# Side-chain swaps in an antibody Fv against a HicB antitoxin

The target is a type II toxin-antitoxin system HicB family antitoxin from Lachnospiraceae: MEKGNCYIYPAILTYEPQQEISVVFPDLNCATSGVDEKDAINSARELLECVLCGLKADNEDIPKPTNISDIKLKSNEKAVLIDFKC

The starting Fv, numbered sequentially along each chain: VH: EVQLLESGGGVVQPGGSLRLSCAASGFTFSYSAMNWVRQAPGRGLEWVSAIGGSGGSTYYADSVKGRFTISRDNSKNTLYLQMNSLRAEDTAVYYCAKIKVTLVGGYIYFGFFYWGQGTLVTVSS VL: DIVMTQSPLSLPVTPGEPASISCRSSQSPLNDLIKPRLDWYLQKPGQSPQLLIYLVSNRASGVPDRFSGSGSGTDFTLKISRVEAEDVGVYYCMQSDFRSYTFGQGTRLEIK

Folding the sequences together gives this model.
Amino acid sequence: MEKGNCYIYPAILTYEPQQEISVVFPDLNCATSGVDEKDAINSARELLECVLCGLKADNEDIPKPTNISDIKLKSNEKAVLIDFKC
Amino acid sequence: EVQLLESGGGVVQPGGSLRLSCAASGFTFSYSAMNWVRQAPGRGLEWVSAIGGSGGSTYYADSVKGRFTISRDNSKNTLYLQMNSLRAEDTAVYYCAKIKVTLVGGYIYFGFFYWGQGTLVTVSS
Amino acid sequence: DIVMTQSPLSLPVTPGEPASISCRSSQSPLNDLIKPRLDWYLQKPGQSPQLLIYLVSNRASGVPDRFSGSGSGTDFTLKISRVEAEDVGVYYCMQSDFRSYTFGQGTRLEIK
Repeated sequence: MEKGNCYIYPAILTYEPQQEISVVFPDLNCATSGVDEKDAINSARELLECVLCGLKADNEDIPKPTNISDIKLKSNEKAVLIDFKC
Repeated sequence: EVQLLESGGGVVQPGGSLRLSCAASGFTFSYSAMNWVRQAPGRGLEWVSAIGGSGGSTYYADSVKGRFTISRDNSKNTLYLQMNSLRAEDTAVYYCAKIKVTLVGGYIYFGFFYWGQGTLVTVSS
Repeated sequence: DIVMTQSPLSLPVTPGEPASISCRSSQSPLNDLIKPRLDWYLQKPGQSPQLLIYLVSNRASGVPDRFSGSGSGTDFTLKISRVEAEDVGVYYCMQSDFRSYTFGQGTRLEIK
């Protein structure tokens, strides 16, 4: 499972006027941001890598991802899948 | 036991260059983000740079951006800091630091749980 | 840029008495749903820094329960209920996200 494994978590992007795009991982209770959508998604991928590799390094339990279809979104939010492959 | 050992410090003139190394053992190096933190003589701690476990993501304090380059060789369990265009204000003990990622009450946390003993860099005419 | 401001910078304390160190951040948290990543570190004389408190109020392994942390927003406090001789050193607060880290100036605790 580790070889070729892909870790996929939903992330919620929040768009506010005159602010960076906020990205929250609901299953991990952590967040980052980006100046535009491309930057926000890249930053989220970097955060996901740091978290998952770090948890594995110390044999911590890794929270299971929520199904993206189960996420309730506000009008200024967008859900995306963020992937990380070991 | 996690061990971090810095080396490569010394005396250098302003405008000069120096490369620091940090030998790591006692953990899976490639899984861990690594950091450099410095402390000027008689002064407080200042974060300098971070690098992700794979080496693909790097981050720098504004004070060193463009002059310092963090890197790692996961086959040698070694972290590096290439310091160019050195200035007097770069004089400090440089610590290698390992973060630990942990889950606390459902929240992800990162902290500097492990530090080396430091290596001294002196920039003077 | 985040600035972390500690007060006091020098703290002489009589053994057995309480001590309190404050830390103020120049920036509020990015999101109300994300707890502040606010740490306290102790650097004893001649040693590398060591983690005392993480995520505002959690004691690191082996840290005595006379140490406690609290705070929210931009204002945070480290308290020592009864100072002991081994507590001498410089205390730093630190705020972080996964990409950057900012330390306070440090508070030197000394026995008077």

All structures and outcomes here are computed predictions, plausible but untested by experiment.

## CDR-H3 and the loops along the target's helix

Q: Is heavy V101A + T102L + G106I predicted to strengthen or weaken binding?

A: Predicted to weaken it, so the starting Fv remains the incumbent, the best design so far and the base for the next. Heavy V101 rests against target G54 and L55, whereas the shorter alanine only grazes the helix. Leucine lacks the hydroxyl of heavy T102 and loses its hydrogen bond to target E60, while heavy I106 gives up a backbone bond to target N29. Any of these losses could matter.

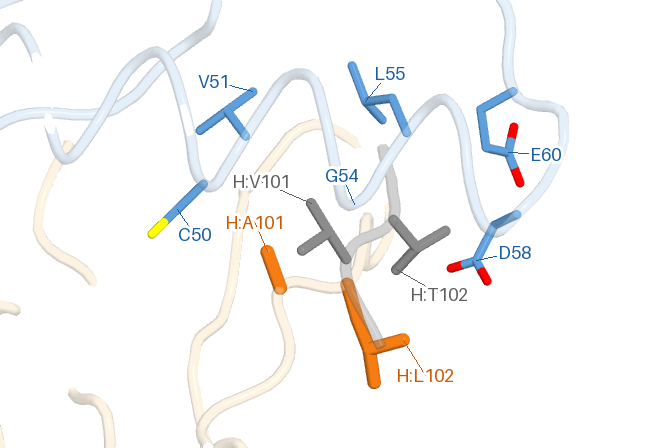
Heavy V101A + T102L, with old side chains in gray, new ones in orange, and target residues including G54, L55 and E60 in blue. Throughout, dashed lines are the polar contacts of just the one model drawn; the description keeps to bonds found in a majority of the models.

Q: Could you tell me whether heavy Y31H + light F98L tends to improve or spoil predicted binding?

A: It tends to spoil it. Heavy H31 keeps the tyrosine's contacts with target C53 and A57, adding K56 and a backbone hydrogen bond with G54. However, light L98 holds target L47 without E46, and heavy I108 slips off target L55. The lost packing may outweigh the gains.

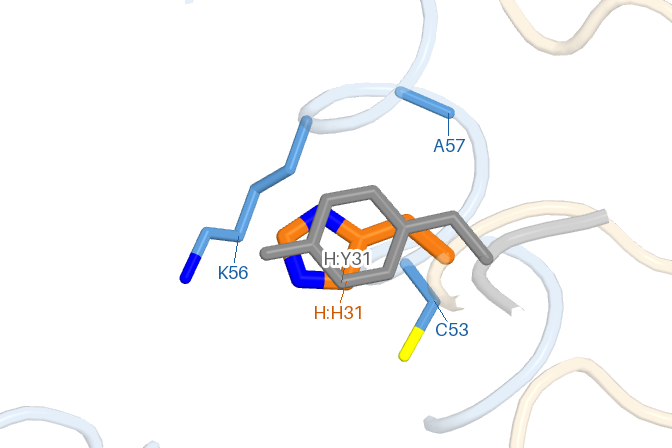
Heavy Y31H beside target C53, K56 and A57.

Q: Does heavy V101Q + light R99E improve the predicted affinity?

A: No, it drops sharply. Neither new residue can be placed reliably, so contacts cannot explain the result. Chemistry offers possibilities: polar glutamine replaces a valine that lies against target L55, and the arginine that bonds to target S43 becomes an acid near target D39 and E46.

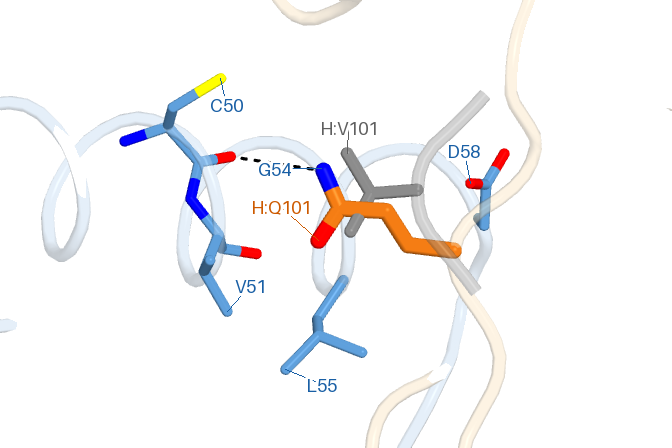
Heavy V101Q with target C50, V51, G54, L55 and D58.

Q: Quick check on heavy S54T + L103E + light F98L: gain, loss, or wash?

A: A predicted loss. Heavy T54 still has a hydroxyl but drops the serine's hydrogen bond to target E49. Heavy E103 sits as loosely as the leucine, now bringing a possibly unwelcome negative charge near target E60. Light L98 keeps target E46 and L47 and picks up C50, which heavy F110 releases. A new salt bridge from heavy K98 to target D58 does not rescue the design.

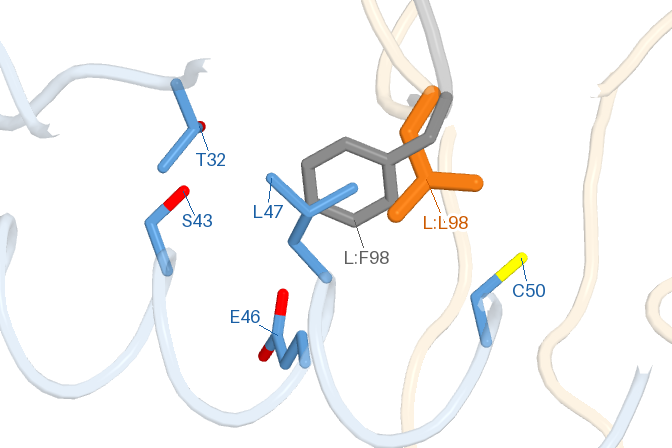
Light F98L among target E46, L47 and C50.

Q: If we introduce heavy G106I + F110Y + light R99N, should we expect the binder to improve?

A: No, expect a decline. This time heavy I106 preserves the backbone bond to target N29. The more polar ring of heavy Y110 stays on target L47 and V51 but leaves C50. Light N99, shorter than arginine and uncharged, loses the bond to target S43 and finds no lasting partner.

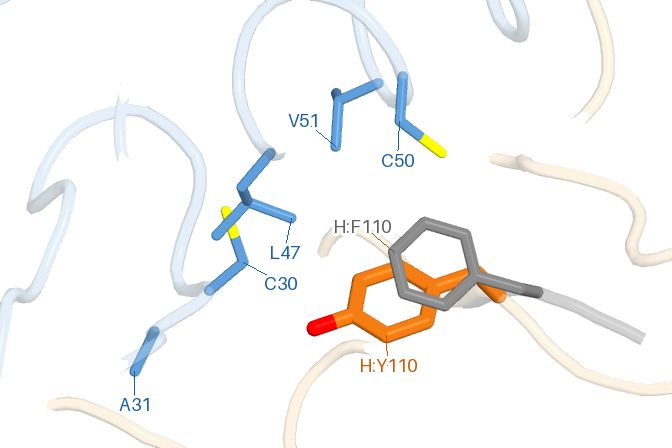
Heavy F110Y near target L47, C50 and V51.

Q: Is heavy Y31F + I99S + light F98Y tolerated without loss of predicted affinity?

A: No, predicted affinity is lost. Heavy F31 adds target K56, light Y98 gains hydrogen bonds to target T32 and the S43 backbone, and heavy K98 and L103 engage target D58 and P63. Against that, heavy S57 leaves target E46, and heavy I99S trades a glancing contact with target C50 for one with D58. These contacts do not readily explain the decline.

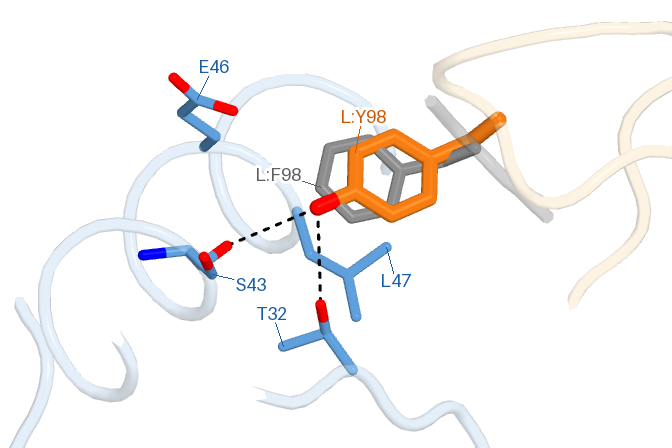
Light F98Y with target T32, S43, E46 and L47.

## CDR-H1, CDR-H2 and the edge of CDR-H3

Q: Is heavy Y31L + G53A predicted to strengthen or weaken binding?

A: Predicted to strengthen it, and this design becomes the incumbent. Heavy L31 covers target K56 as well as C53 and A57. The methyl of heavy A53 reaches target C53, where glycine has no lasting contact. Snugger nonpolar packing is a plausible cause, though neither swap is tested alone. Reaching target K56 is no guarantee, since heavy H31 and F31 do so too.

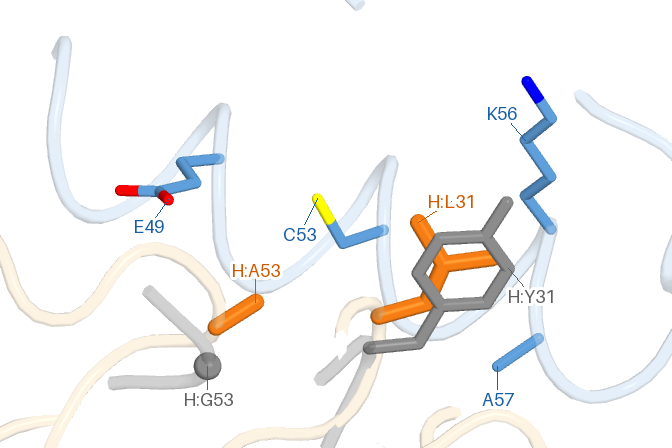
Heavy Y31L + G53A around target E49, C53, K56 and A57.

Q: Does heavy L31A + L103D + G106L tend to improve or spoil modelled binding?

A: It tends to spoil it badly. Heavy A31 retains target C53 but falls short of K56 and A57. Heavy D103 exchanges leucine's faint contacts for a brush with target E60, another acid. Heavy L106 keeps the backbone bond to target N29, so lost packing and charge repulsion are the more visible suspects.

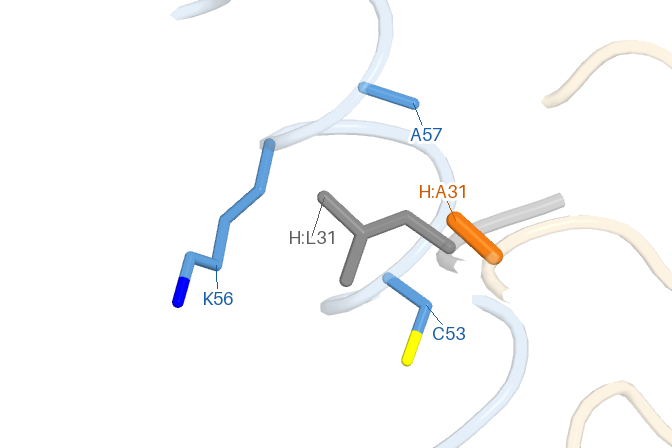
Heavy L31A opposite target C53, K56 and A57.

Q: Can you tell me whether heavy G52S + L103R + light F98L improves the computed affinity?

A: Yes, it improves, and all three swaps join the incumbent. Heavy R103 replaces leucine's loose contacts with a hydrogen bond to the backbone of target D61, and its positive charge probably suits that acidic loop. Heavy S52 just reaches target E49, while light L98 keeps the phenylalanine's partners, target E46 and L47. Elsewhere, light N31 bonds to target S22 and light R99 forms a salt bridge with target E46, although heavy V101 leaves target L55. The credit belongs to the combination.

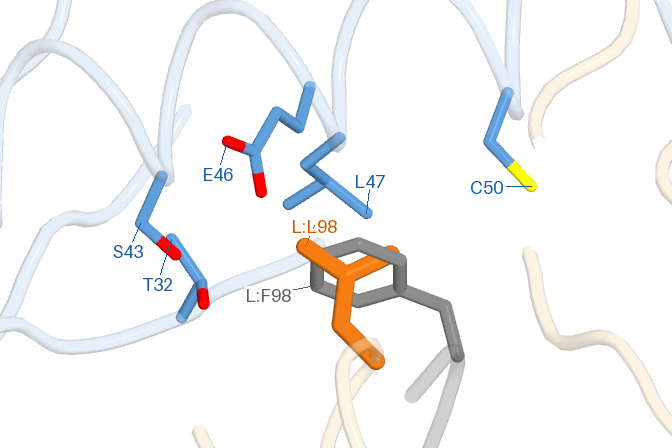
Light F98L alongside target S43, E46 and L47.

Q: Heavy L31D + Y107S: gain, loss, or wash?

A: A predicted loss. Heavy D31 gives up target K56 and sets a charge against the largely nonpolar C53 and A57, probably a poor match. Heavy S107 skims target N29 much as the tyrosine does, but neighbouring heavy G106 loses its backbone bond there.

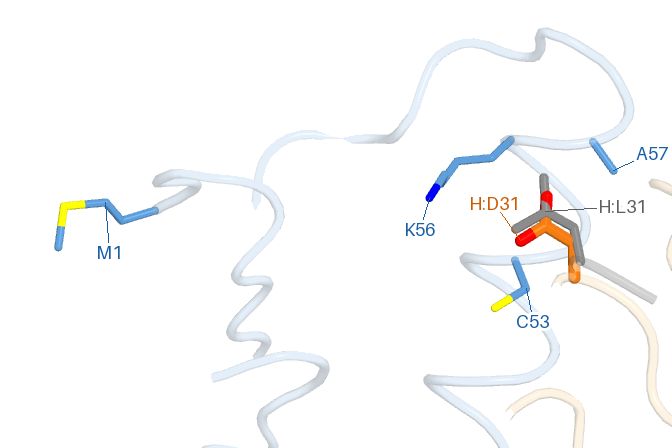
Heavy L31D with target C53, K56 and A57.

## The light-chain loops and their heavy-chain neighbours

Q: If we introduce heavy F110M + light L98H, should we expect an improvement?

A: No, expect no meaningful change, so the incumbent stays. Flexible, nonpolar heavy M110 keeps target C50 and adds L47. Light H98 retains target E46 and L47, reaches T32, and hydrogen-bonds to both the side chain and backbone of S43. The cost of burying a polar ring may offset those bonds.

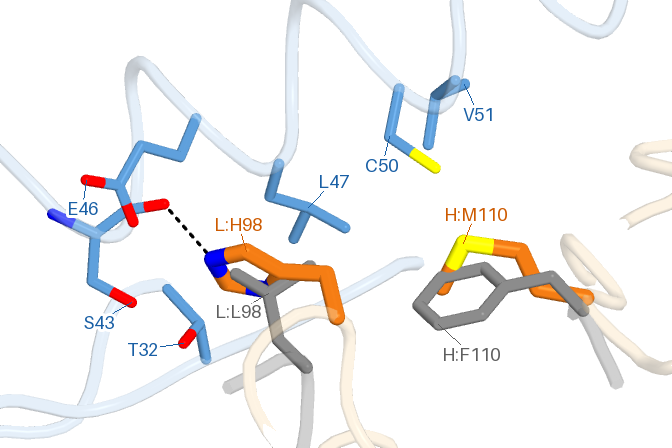
Heavy F110M + light L98H with target T32, S43, E46, L47 and C50.

Q: Is heavy S54K + R103Y + light R99H tolerated without loss of affinity?

A: No, affinity is predicted to fall. Heavy K54 abandons the serine's hydrogen bonds to target E49 and lies against target F84. Heavy Y103 exchanges the bond to target D61 for one to the L28 backbone and settles against L55 and P63, while heavy I108 loses target L55. Light H99 hydrogen-bonds to target E46 but lacks arginine's salt bridges to D39 and E46. Poorer pairing with these acidic regions may explain the fall.

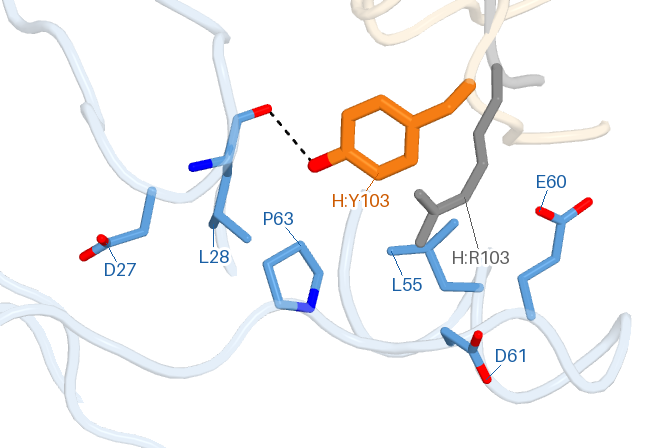
Heavy R103Y amid target L28, L55, D61 and P63.

Q: Is heavy T102S + light L98H predicted to strengthen or weaken binding?

A: Neither; predicted binding stays about the same, and the swaps are not kept. Heavy T102 has no lasting contact in the incumbent, and serine only brushes target L55 and E60. Light H98 again bonds to target S43, while light N31 loses its bond to target S22, perhaps an even trade.

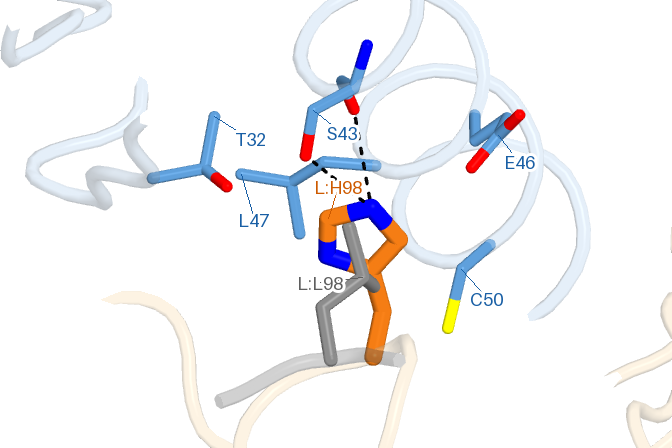
Light L98H facing target T32, S43, E46 and L47.

Q: Would you say heavy S52D + R103L + I108F tends to improve or spoil predicted binding?

A: It tends to spoil it severely. Heavy D52 presses a negative charge against target E49, which serine only grazes, and heavy S54 loses a hydrogen bond there, suggesting repulsion. Heavy L103 forfeits the bond to target D61. Heavy F108 keeps target L28, V51 and L55 and adds P63, but the effect of its bulk cannot be separated out.

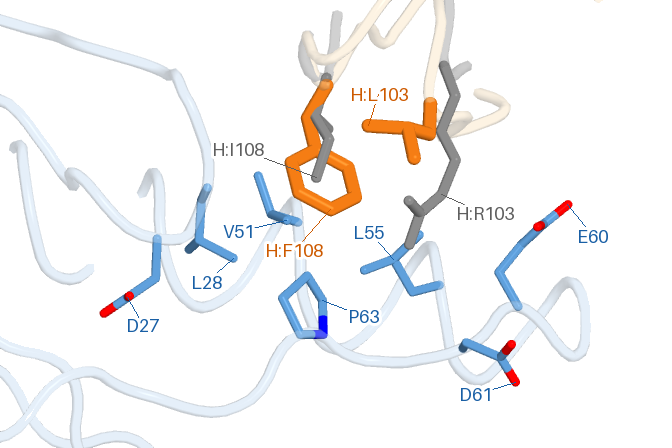
Heavy R103L + I108F with target L28, V51, L55, D61 and P63.

Q: Does light I34L + L98H improve the modelled affinity?

A: No, it holds about steady, and the incumbent stands. Light L34 extends from target A31 to V24, N29 and C30, and light H98 repeats its bonds to target S43. Meanwhile light N31 and L33 let go of target S22 and V24, so the loop seems to redistribute its contacts without net benefit.

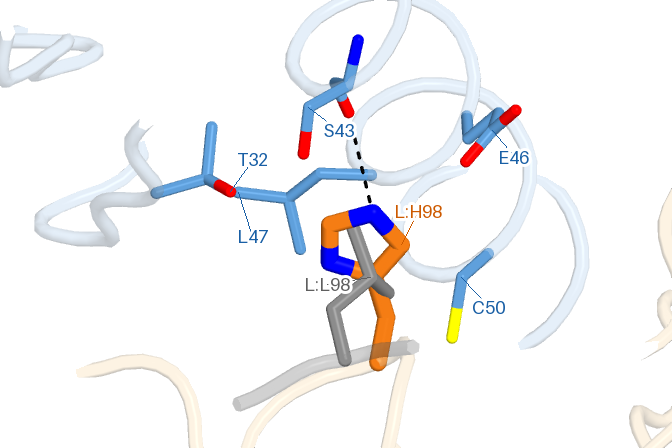
Light L98H near target T32, S43, E46, L47 and C50.

## The whole interface

The best design carries heavy Y31L + G52S + G53A + L103R + light F98L. It is predicted to be far better than the start, with moderate confidence in its interface.

Its sequence: VH: EVQLLESGGGVVQPGGSLRLSCAASGFTFSLSAMNWVRQAPGRGLEWVSAISASGGSTYYADSVKGRFTISRDNSKNTLYLQMNSLRAEDTAVYYCAKIKVTRVGGYIYFGFFYWGQGTLVTVSS VL: DIVMTQSPLSLPVTPGEPASISCRSSQSPLNDLIKPRLDWYLQKPGQSPQLLIYLVSNRASGVPDRFSGSGSGTDFTLKISRVEAEDVGVYYCMQSDLRSYTFGQGTRLEIK

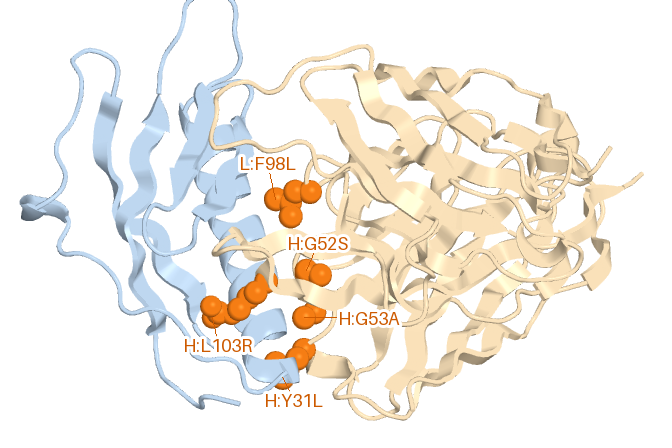
The final complex, with the target pale blue, the binder pale orange, and side chains that differ from the start as orange spheres.

Because swaps always come in groups, preferences at single positions are inferences. The predictions favor nonpolar packing along the target's helix: heavy L31 and A53 around target C53, heavy V101, I108 and F110 across target C50, V51, G54 and L55, and light L98 on target L47. Histidine at light 98 and methionine at heavy 110 appear tolerated.

Around that core, they favor hydrogen-bond donors and positive charges: heavy S54 and Y59 for target E49 and E46, light R99 for target D39 and E46, and heavy R103 for the target's D61 backbone. Heavy G106 holds target N29 through its backbone.

They disfavor designs that put acids at heavy 31, 52 or 103 or light 99, shrink heavy 31 or 101 to alanine, or give up the bonds from heavy S54 and light R99.